How can a protein grip a surface that mixes greasy side chains, charged groups and a glycine-rich loop offering little but backbone? It has to cover the nonpolar parts while finding partners for the polar groups it takes out of water. This is the problem posed by a site on the catalytic domain of HIV-1 integrase, part of the Gag-Pol polyprotein.

Target sequence: VDCSPGIWQLDCTHLEGKIILVAVHVASGYIEAEVIPAETGQETAYFILKLAGRWPVKVIHTDNGSNFTSTTVKAACWWAGIKQEFGIPYNPQSQGVVESMNKQLKQIIGQVRDQAEHLKTAVQMAVFIHNFKRKGGIGGYSAGERIVDII

The binder is a 125-residue nanobody, which starts as: EVQLVESGGGLVQAGGSLRLFCAASGFTIRRYNIAWLRQAPGKRREWVAYILFYGKTFYADSVRDRFTISRDNAKNTVSLQMNSLKPEDTAIYFCAAEFYGVYLDPDDEDGFQHWGQGTQVTVSS

A model of the two together, with the target as the first chain:
Amino acid sequence: VDCSPGIWQLDCTHLEGKIILVAVHVASGYIEAEVIPAETGQETAYFILKLAGRWPVKVIHTDNGSNFTSTTVKAACWWAGIKQEFGIPYNPQSQGVVESMNKQLKQIIGQVRDQAEHLKTAVQMAVFIHNFKRKGGIGGYSAGERIVDII
Amino acid sequence: EVQLVESGGGLVQAGGSLRLFCAASGFTIRRYNIAWLRQAPGKRREWVAYILFYGKTFYADSVRDRFTISRDNAKNTVSLQMNSLKPEDTAIYFCAAEFYGVYLDPDDEDGFQHWGQGTQVTVSS
């Protein structure tokens, strides 16, 4: 069974002493991100359930961080019918895509940072810009358009 | 060994048709977006057709309505049907593969991980 449409990569990243949880829909480059108050299994499980309530999530790839290996996250994945896998999705070239997305997200946050008092607002502004900007003037369309086509 | 191999090029009269094929080996195209690009003598290489891994297609304005790109994941091939050919279509045609998560601009050739060697298409007047 081809799970490509349902494959997401989750990662935690840090900015301004705060924690940002990022989910990338691998096939489209569409992201969801959220500032979380603590890097815990509880916060991670909640984020996963919010994601699965909005998109047909089948597989989540994560690193082996303690918040991703917690029994709370395992229970959330079980409840939602999500297969949890550790490591990056197969294909060496896809490894650079996830790292590039985190870098790109932080660059966009930096570009809008002075327009919002709170980092959480700047993060959501950056998510919007990333998901709905079109590349160049030819053929390409936004990550938001791609995920809708794929799912 | 990872390869893309183009075939189907040749000499054709203006107004005629050709079908190019791009066969992949050493990897499956299922999770790849595939482009056809062409390079005329003395000119920069330009993309002409682009097909996403799930089948959505894009065409350069110069070939719209004359060229059709399609993929066959079971045979691990992509094809380019070229109709109503013009002398300005004369070029070496390349296929190139981009892993689906990259989603770079088809004008940005650095986004393609695998390239074919090219096949010559010559359209006589």
């Amino acid at each position: 069974v081809d799970c490509s449409p349902g494959i997401w990569q989750l990662d935690c990243t840090h900015l301004e002493g705060k924690i940002i949880l990022v989910a990338v829909h691998v096939a489209s480059g569409y992201i969801e991100a959220e500032v979380i108050p603590a890097e815990t299994g509880q916060e991670t499980a909640y984020f996963i359930l919010k994601l699965a309530g909005r998109w047909p999530v089948k597989v989540i790839h994560t690193d082996n961080g303690s918040n991703f290996t917690s029994t709370t996250v395992k229970a959330a994945c079980w409840w939602a019918g999500i297969k949890q896998e550790f490591g990056i999705p197969y294909n060496p070239q896809s490894q650079g895509v996830v790292e590039s997305m985190n870098k790109q997200l932080k660059q966009i946050i930096g570009q809008v940072r002075d327009q919002a008092e709170h980092l959480k607002t700047a993060v959501q502004m950056a998510v919007f810009i990333h998901n709905f900007k079109r590349k160049g003037g030819i053929g390409g369309y936004s990550a938001g358009e791609r995920i809708v086509d794929i799912i | 060994e990872v390869q893309l191999v183009e075939s189907g090029g040749g000499l054709v009269q203006a107004g005629g048709s050709l079908r190019l094929f791009c066969a992949a080996s050493g990897f499956t195209i299922r999770r790849y977006n595939i482009a056809w690009l062409r390079q005329a003598p003395g000119k920069r290489r330009e993309w002409v057709a682009y097909i996403l891994f799930y089948g959505k297609t894009f065409y350069a304005d110069s070939v719209r309505d004359r060229f059709t790109i399609s993929r066959d994941n079971a045979k691990n091939t992509v094809s380019l049907q070229m109709n109503s050919l013009k002398p300005e279509d004369t070029a070496i045609y390349f296929c190139a593969a981009e892993f689906y998560g990259v989603y770079l601009d088809p004008d940005d050739e650095d986004g393609f991980q695998h390239w074919g060697q090219g096949t010559q298409v010559t359209v006589s007047s």

Every structure here is computed, and every verdict on binding comes from a prediction rather than a measurement. Numbering is sequential along each chain, not by an antibody scheme. Mutations are always in the binder and are made on the best design so far, called the baseline.

## Trial 1

Problem: Does the variant with R31->Y, Y100->F and V102->G improve predicted binding?

Solution: No, it is a regression. Neither the starting design nor this variant settles reliably on the target, so contacts cannot explain the loss. The CDR1 mutation and the two in CDR3 cannot be judged separately here.

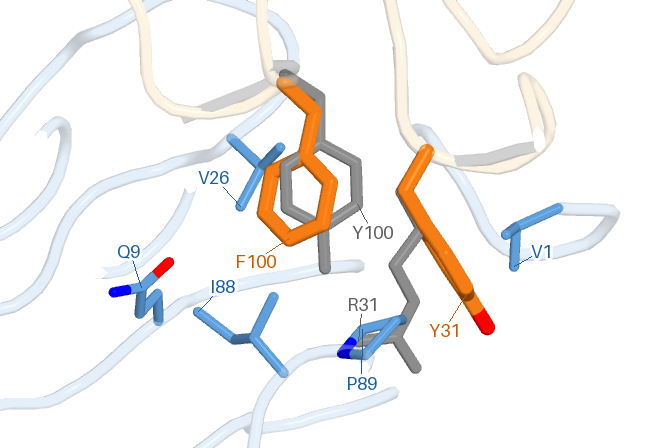
Y100->F and R31->Y near target V26, I88 and P89, with the old binder laid onto the new pose, old side chains gray, new ones orange and target residues blue. In every panel, a dashed line is a polar contact in that particular model; only those that persist from model to model count as bonds in the text.

## Trial 2

Problem: Evaluate the effect of Y103->W on affinity.

Solution: No discernible effect is predicted. This CDR3 position stays aromatic while growing larger, and the binder's placement remains uncertain. The baseline keeps its tyrosine.

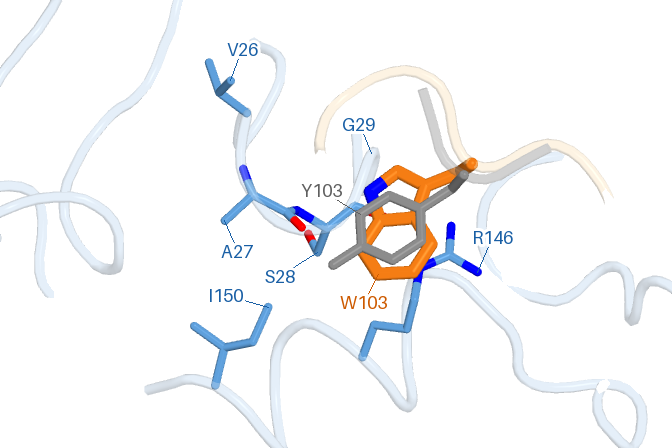
Y103->W with target A27, R146 and I150.

## Trial 3

Problem: True or false: V102->G alone changes binding very little.

Solution: False; predicted binding deteriorates. Glycine removes a branched nonpolar side chain and may loosen CDR3, though there is no trustworthy pose to test either explanation.

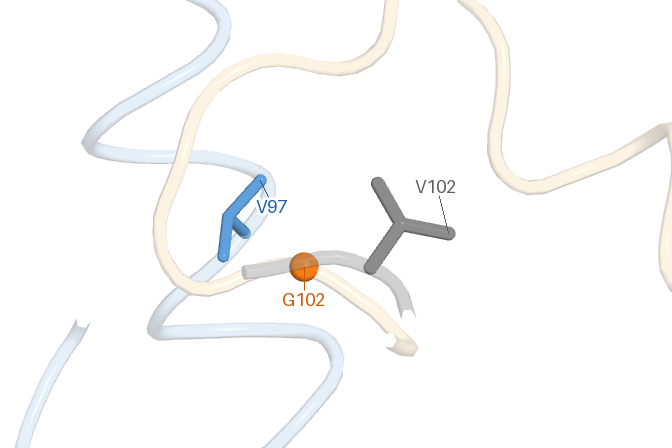
V102->G with target V97.

## Trial 4

Problem: Do F58->W, F99->L and Q113->H together improve binding?

Solution: No, a regression is predicted. A CDR2 ring grows, while CDR3 loses a phenyl ring and trades an amide for an imidazole. With the complex still unresolved, no single mutation can be blamed.

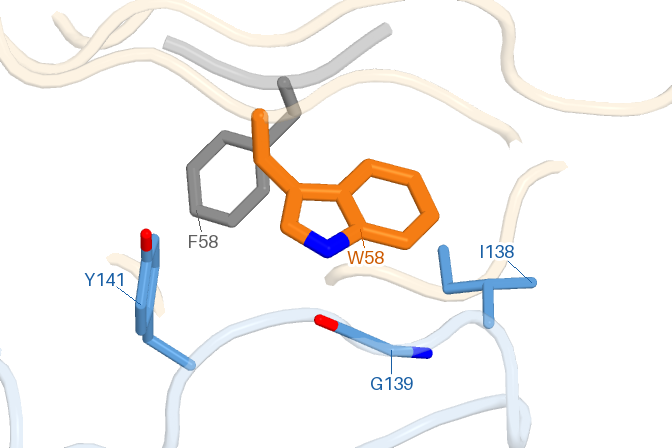
F58->W with target I138, G139 and Y141.

## Trial 5

Problem: Evaluate the effect of Y32->T on affinity.

Solution: Predicted affinity decreases. Threonine keeps a hydroxyl in CDR1 but lacks tyrosine's reach and flat face. The ring may therefore matter, although neither design has dependable contacts to show how.

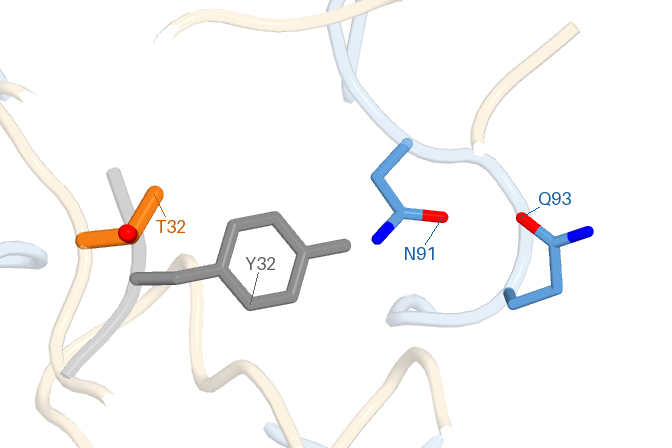
Y32->T with target N91 and Q93.

## Trial 6

Problem: True or false: D105->S changes binding very little.

Solution: True, as modelled. Removing this negative charge from CDR3 makes little difference to a binder with no settled position. The aspartate stays.

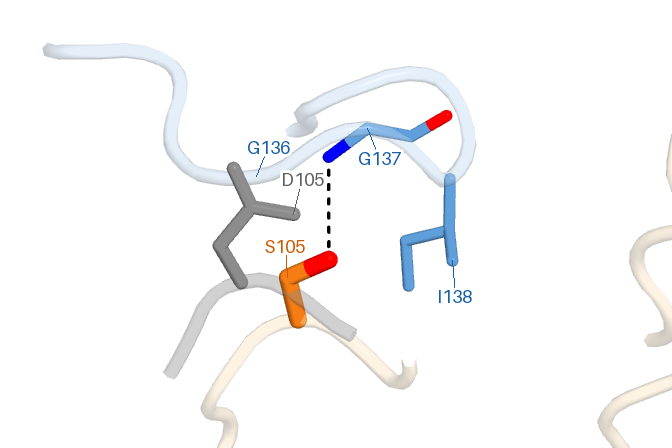
D105->S with target G136, G137 and I138.

## Trial 7

Problem: Does G101->F represent an improvement in binding?

Solution: No, computed binding regresses. A bulky ring needs room and restricts backbone shapes that glycine allows. Either could trouble CDR3, but the geometry is too uncertain to say.

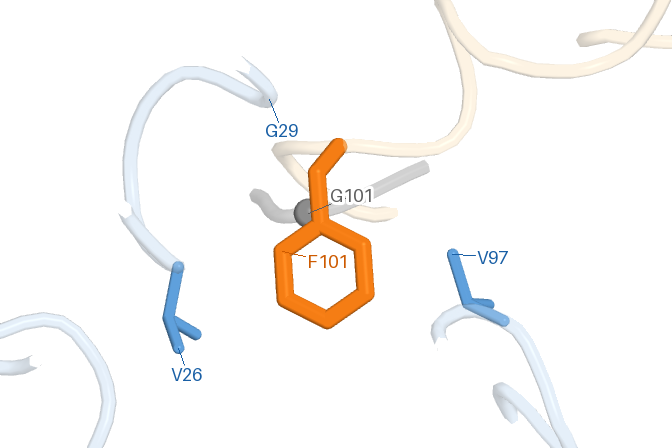
G101->F with target V26, G29 and V97.

## Trial 8

Problem: How does F99->S affect affinity?

Solution: Affinity is predicted to fall, again without reliable contacts. Both serine here and leucine in trial 4 remove this CDR3 ring, suggesting that it is useful, though only serine is tested alone.

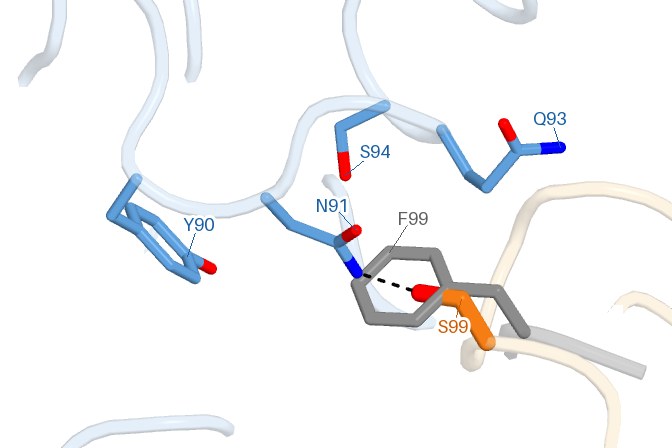
F99->S with target Y90, Q93 and S94.

## Trial 9

Problem: True or false: Y100->Q changes binding very little.

Solution: False; modelled binding deteriorates. A polar amide may suit this CDR3 position less than a largely nonpolar side chain, but no clear pose supports that inference. The starting design is still the baseline.

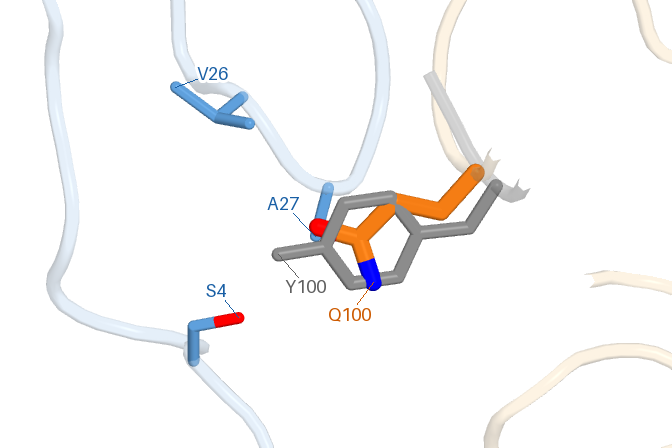
Y100->Q with target S4, V26 and A27.

## Trial 10

Problem: Does combining I29->L, R31->Y and Y100->M improve binding?

Solution: Yes, a large improvement is predicted, and all three enter the baseline. The binder now takes up a defined position. Its Y31 in CDR1 rests against target Y90, and its M100 in CDR3 lies against target A27 and Y90. Binder L29 makes no lasting contact.

A ring and a flexible nonpolar chain plausibly cover this patch well together, and methionine may fit where tyrosine is too rigid and glutamine too polar. Still, no mutation is isolated, and R31->Y also appears in the losing combination of trial 1.

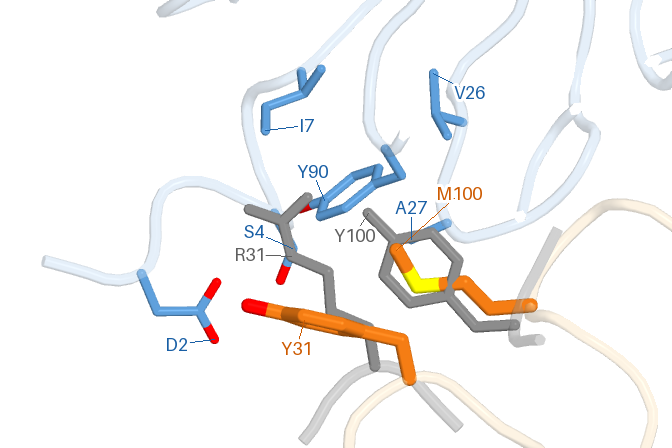
Y100->M and R31->Y with target V26, A27 and Y90.

## Trial 11

Problem: Evaluate the effect of G101->R on affinity.

Solution: Predicted affinity decreases sharply. In the baseline, binder G101 just grazes target V26, A27, G29 and V97; with arginine, the defined pose is lost. Since phenylalanine also fares worse here, limited room or a need for glycine's backbone freedom is a likelier reason than charge alone. Glycine stays.

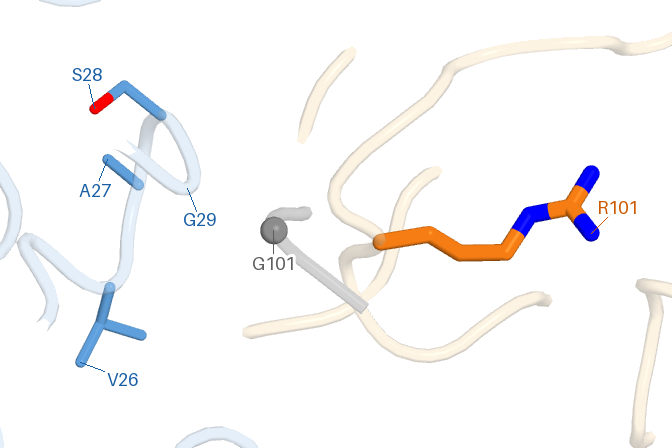
G101->R with target V26, A27, S28 and G29.

## Trial 12

Problem: True or false: P106->G changes binding very little.

Solution: False; predicted binding improves, and the mutation joins the baseline. Proline in CDR3 only brushes target G136, whereas glycine forms a backbone-to-backbone hydrogen bond with it. Removing the proline ring frees the chain and supplies an amide hydrogen, which probably helps the two loops meet.

CDR2 gains contacts too. Binder L52 meets target R146, binder K56 hydrogen-bonds to target Y141, and binder F58 settles against target G140.

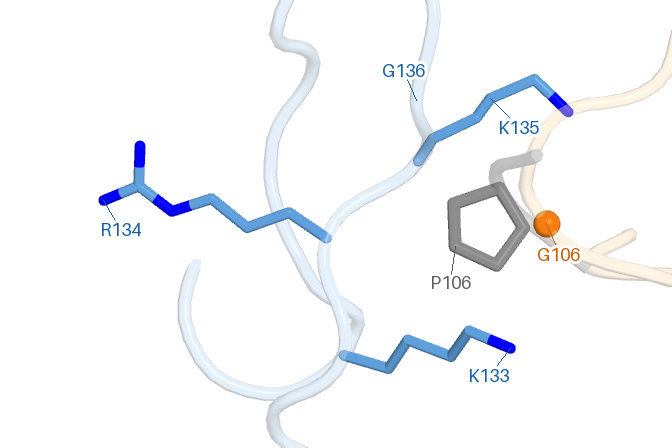
P106->G with target K133, K135 and G136.

## Trial 13

Problem: Does R30->K represent an improvement in binding?

Solution: Yes, computed binding improves, and lysine is carried forward. Arginine in CDR1 forms a salt bridge with target D2, while lysine has no persistent partner. Elsewhere, binder V102 gains packing against target V97. Releasing the bridge may let CDR3 seat better, but the local contacts do not explain the gain.

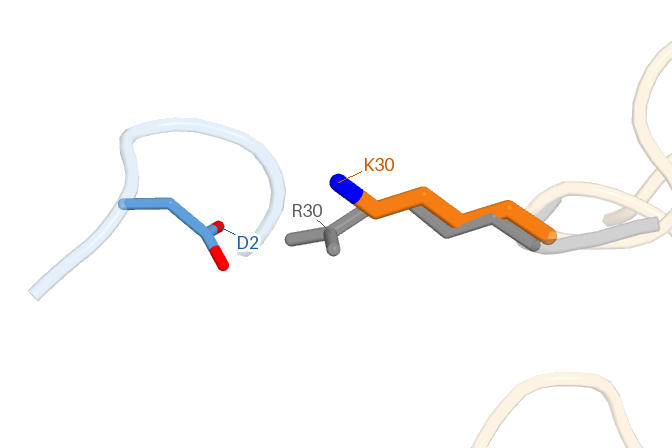
R30->K with target D2.

## Trial 14

Problem: Evaluate the combined effect of I34->T, E98->R and M100->Y on affinity.

Solution: Predicted affinity drops steeply, and the baseline stands. Before the change, binder E98 forms a salt bridge with target K135, binder M100 contacts target A27 and Y90, and binder I34 has no consistent target contact. Afterward, the binder cannot be placed reliably.

Arginine would put like charges together, tyrosine may crowd methionine's patch, and threonine could disturb support for CDR1. Their shares of the loss are unknown.

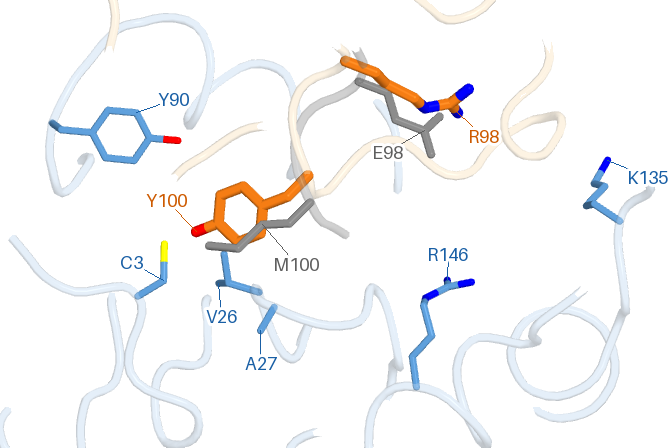
M100->Y and E98->R with target A27, Y90 and K135.

## Trial 15

Problem: True or false: F99->H changes binding very little.

Solution: False; modelled binding deteriorates greatly, so phenylalanine stays. Histidine still touches target Y90 and S94 but loses target Q93, as does binder Y32. Binder W47 and Y50 also stop packing against target K135.

New hydrogen bonds do not compensate: binder Y50 bonds to target K135, and binder Y31 and Y103 to the backbones of target D2 and A27, respectively. Together with the serine and leucine variants, this suggests that the position needs a ring that is both aromatic and nonpolar.

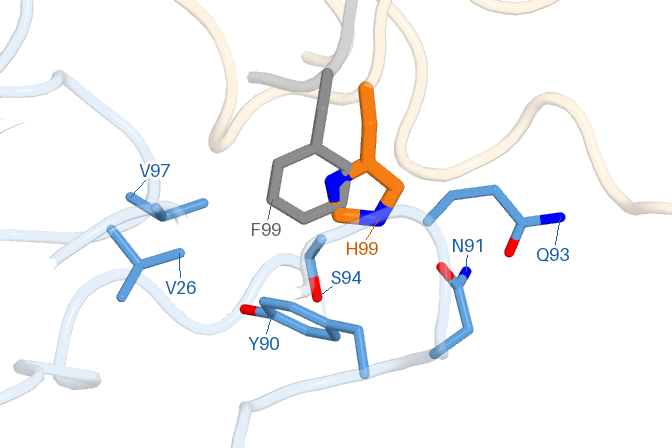
F99->H with target Y90, Q93 and S94.

## Trial 16

Problem: Does L104->F improve binding?

Solution: No; predicted binding is neither better nor worse, and leucine stays. Phenylalanine keeps this CDR3 position's contact with target Q104 and adds target S100. Binder F99 gains target V26, while binder D108 meets target G136 and hydrogen-bonds to the backbone of target G137. However, binder Y32 and F99 lose target Q93, and binder F58 loses target G139. The gains and losses appear to cancel.

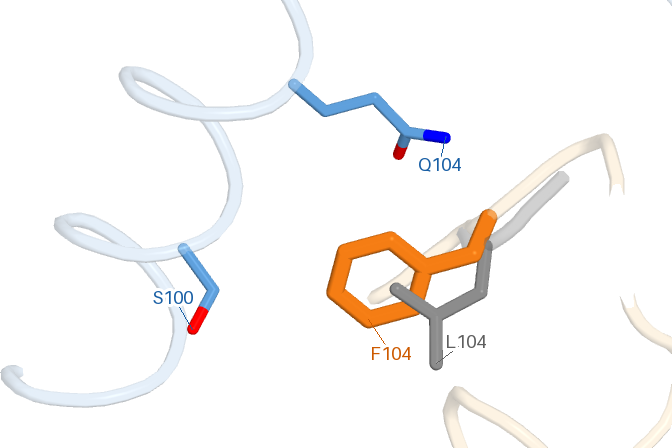
L104->F with target S100 and Q104.

## What the target wants

The best design overall comes from trial 13 and carries I29->L, R30->K, R31->Y, Y100->M and P106->G. It is predicted to bind far better than the start, with moderate confidence in the modelled interface.

Final sequence: EVQLVESGGGLVQAGGSLRLFCAASGFTLKYYNIAWLRQAPGKRREWVAYILFYGKTFYADSVRDRFTISRDNAKNTVSLQMNSLKPEDTAIYFCAAEFMGVYLDGDDEDGFQHWGQGTQVTVSS

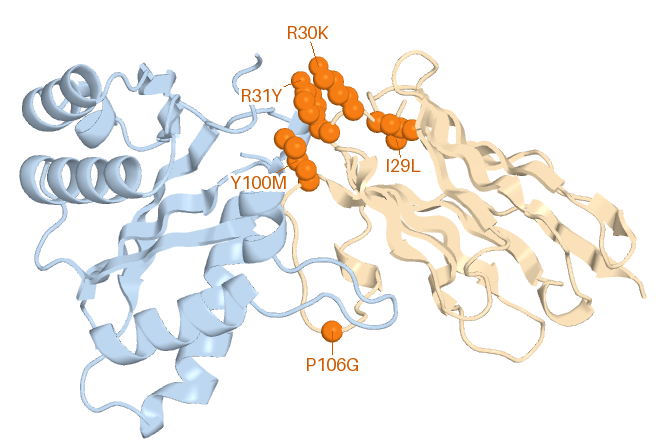
The whole final complex, with the target pale blue, the binder pale orange and side chains that differ from the start as orange spheres.

The predictions favor nonpolar and aromatic cover for target A27, Y90, Q93 and V97, supplied by binder Y31, Y32, F99, M100 and V102. They favor glycine at binder positions 101 and 106, whose backbones hydrogen-bond to those of target A27 and G136, respectively.

Acidic side chains answer the target's lysines: binder E98 pairs with target K135, and binder D105 with target K133, although removing the latter acid makes little difference in the starting design. Binder position 104 accepts either leucine or phenylalanine beside target Q104.

Aromatic residues carry much of the remaining modelled interface, though most are not tested individually. Binder W47 lies against target K135 and I138, and binder F58 along target G139 to Y141. Binder Y50 and Y103 engage target R146, while binder F53 and Y54 cover target I150.

The predictions argue against bulk at binder position 101, removing the side chain at 102, and smaller or more polar replacements at 32 and 99. They also disfavor glutamine at binder position 100 and, less certainly, tyrosine there or a positive charge at 98. Above all, they favor keeping the nonpolar packing intact over trading it for extra hydrogen bonds.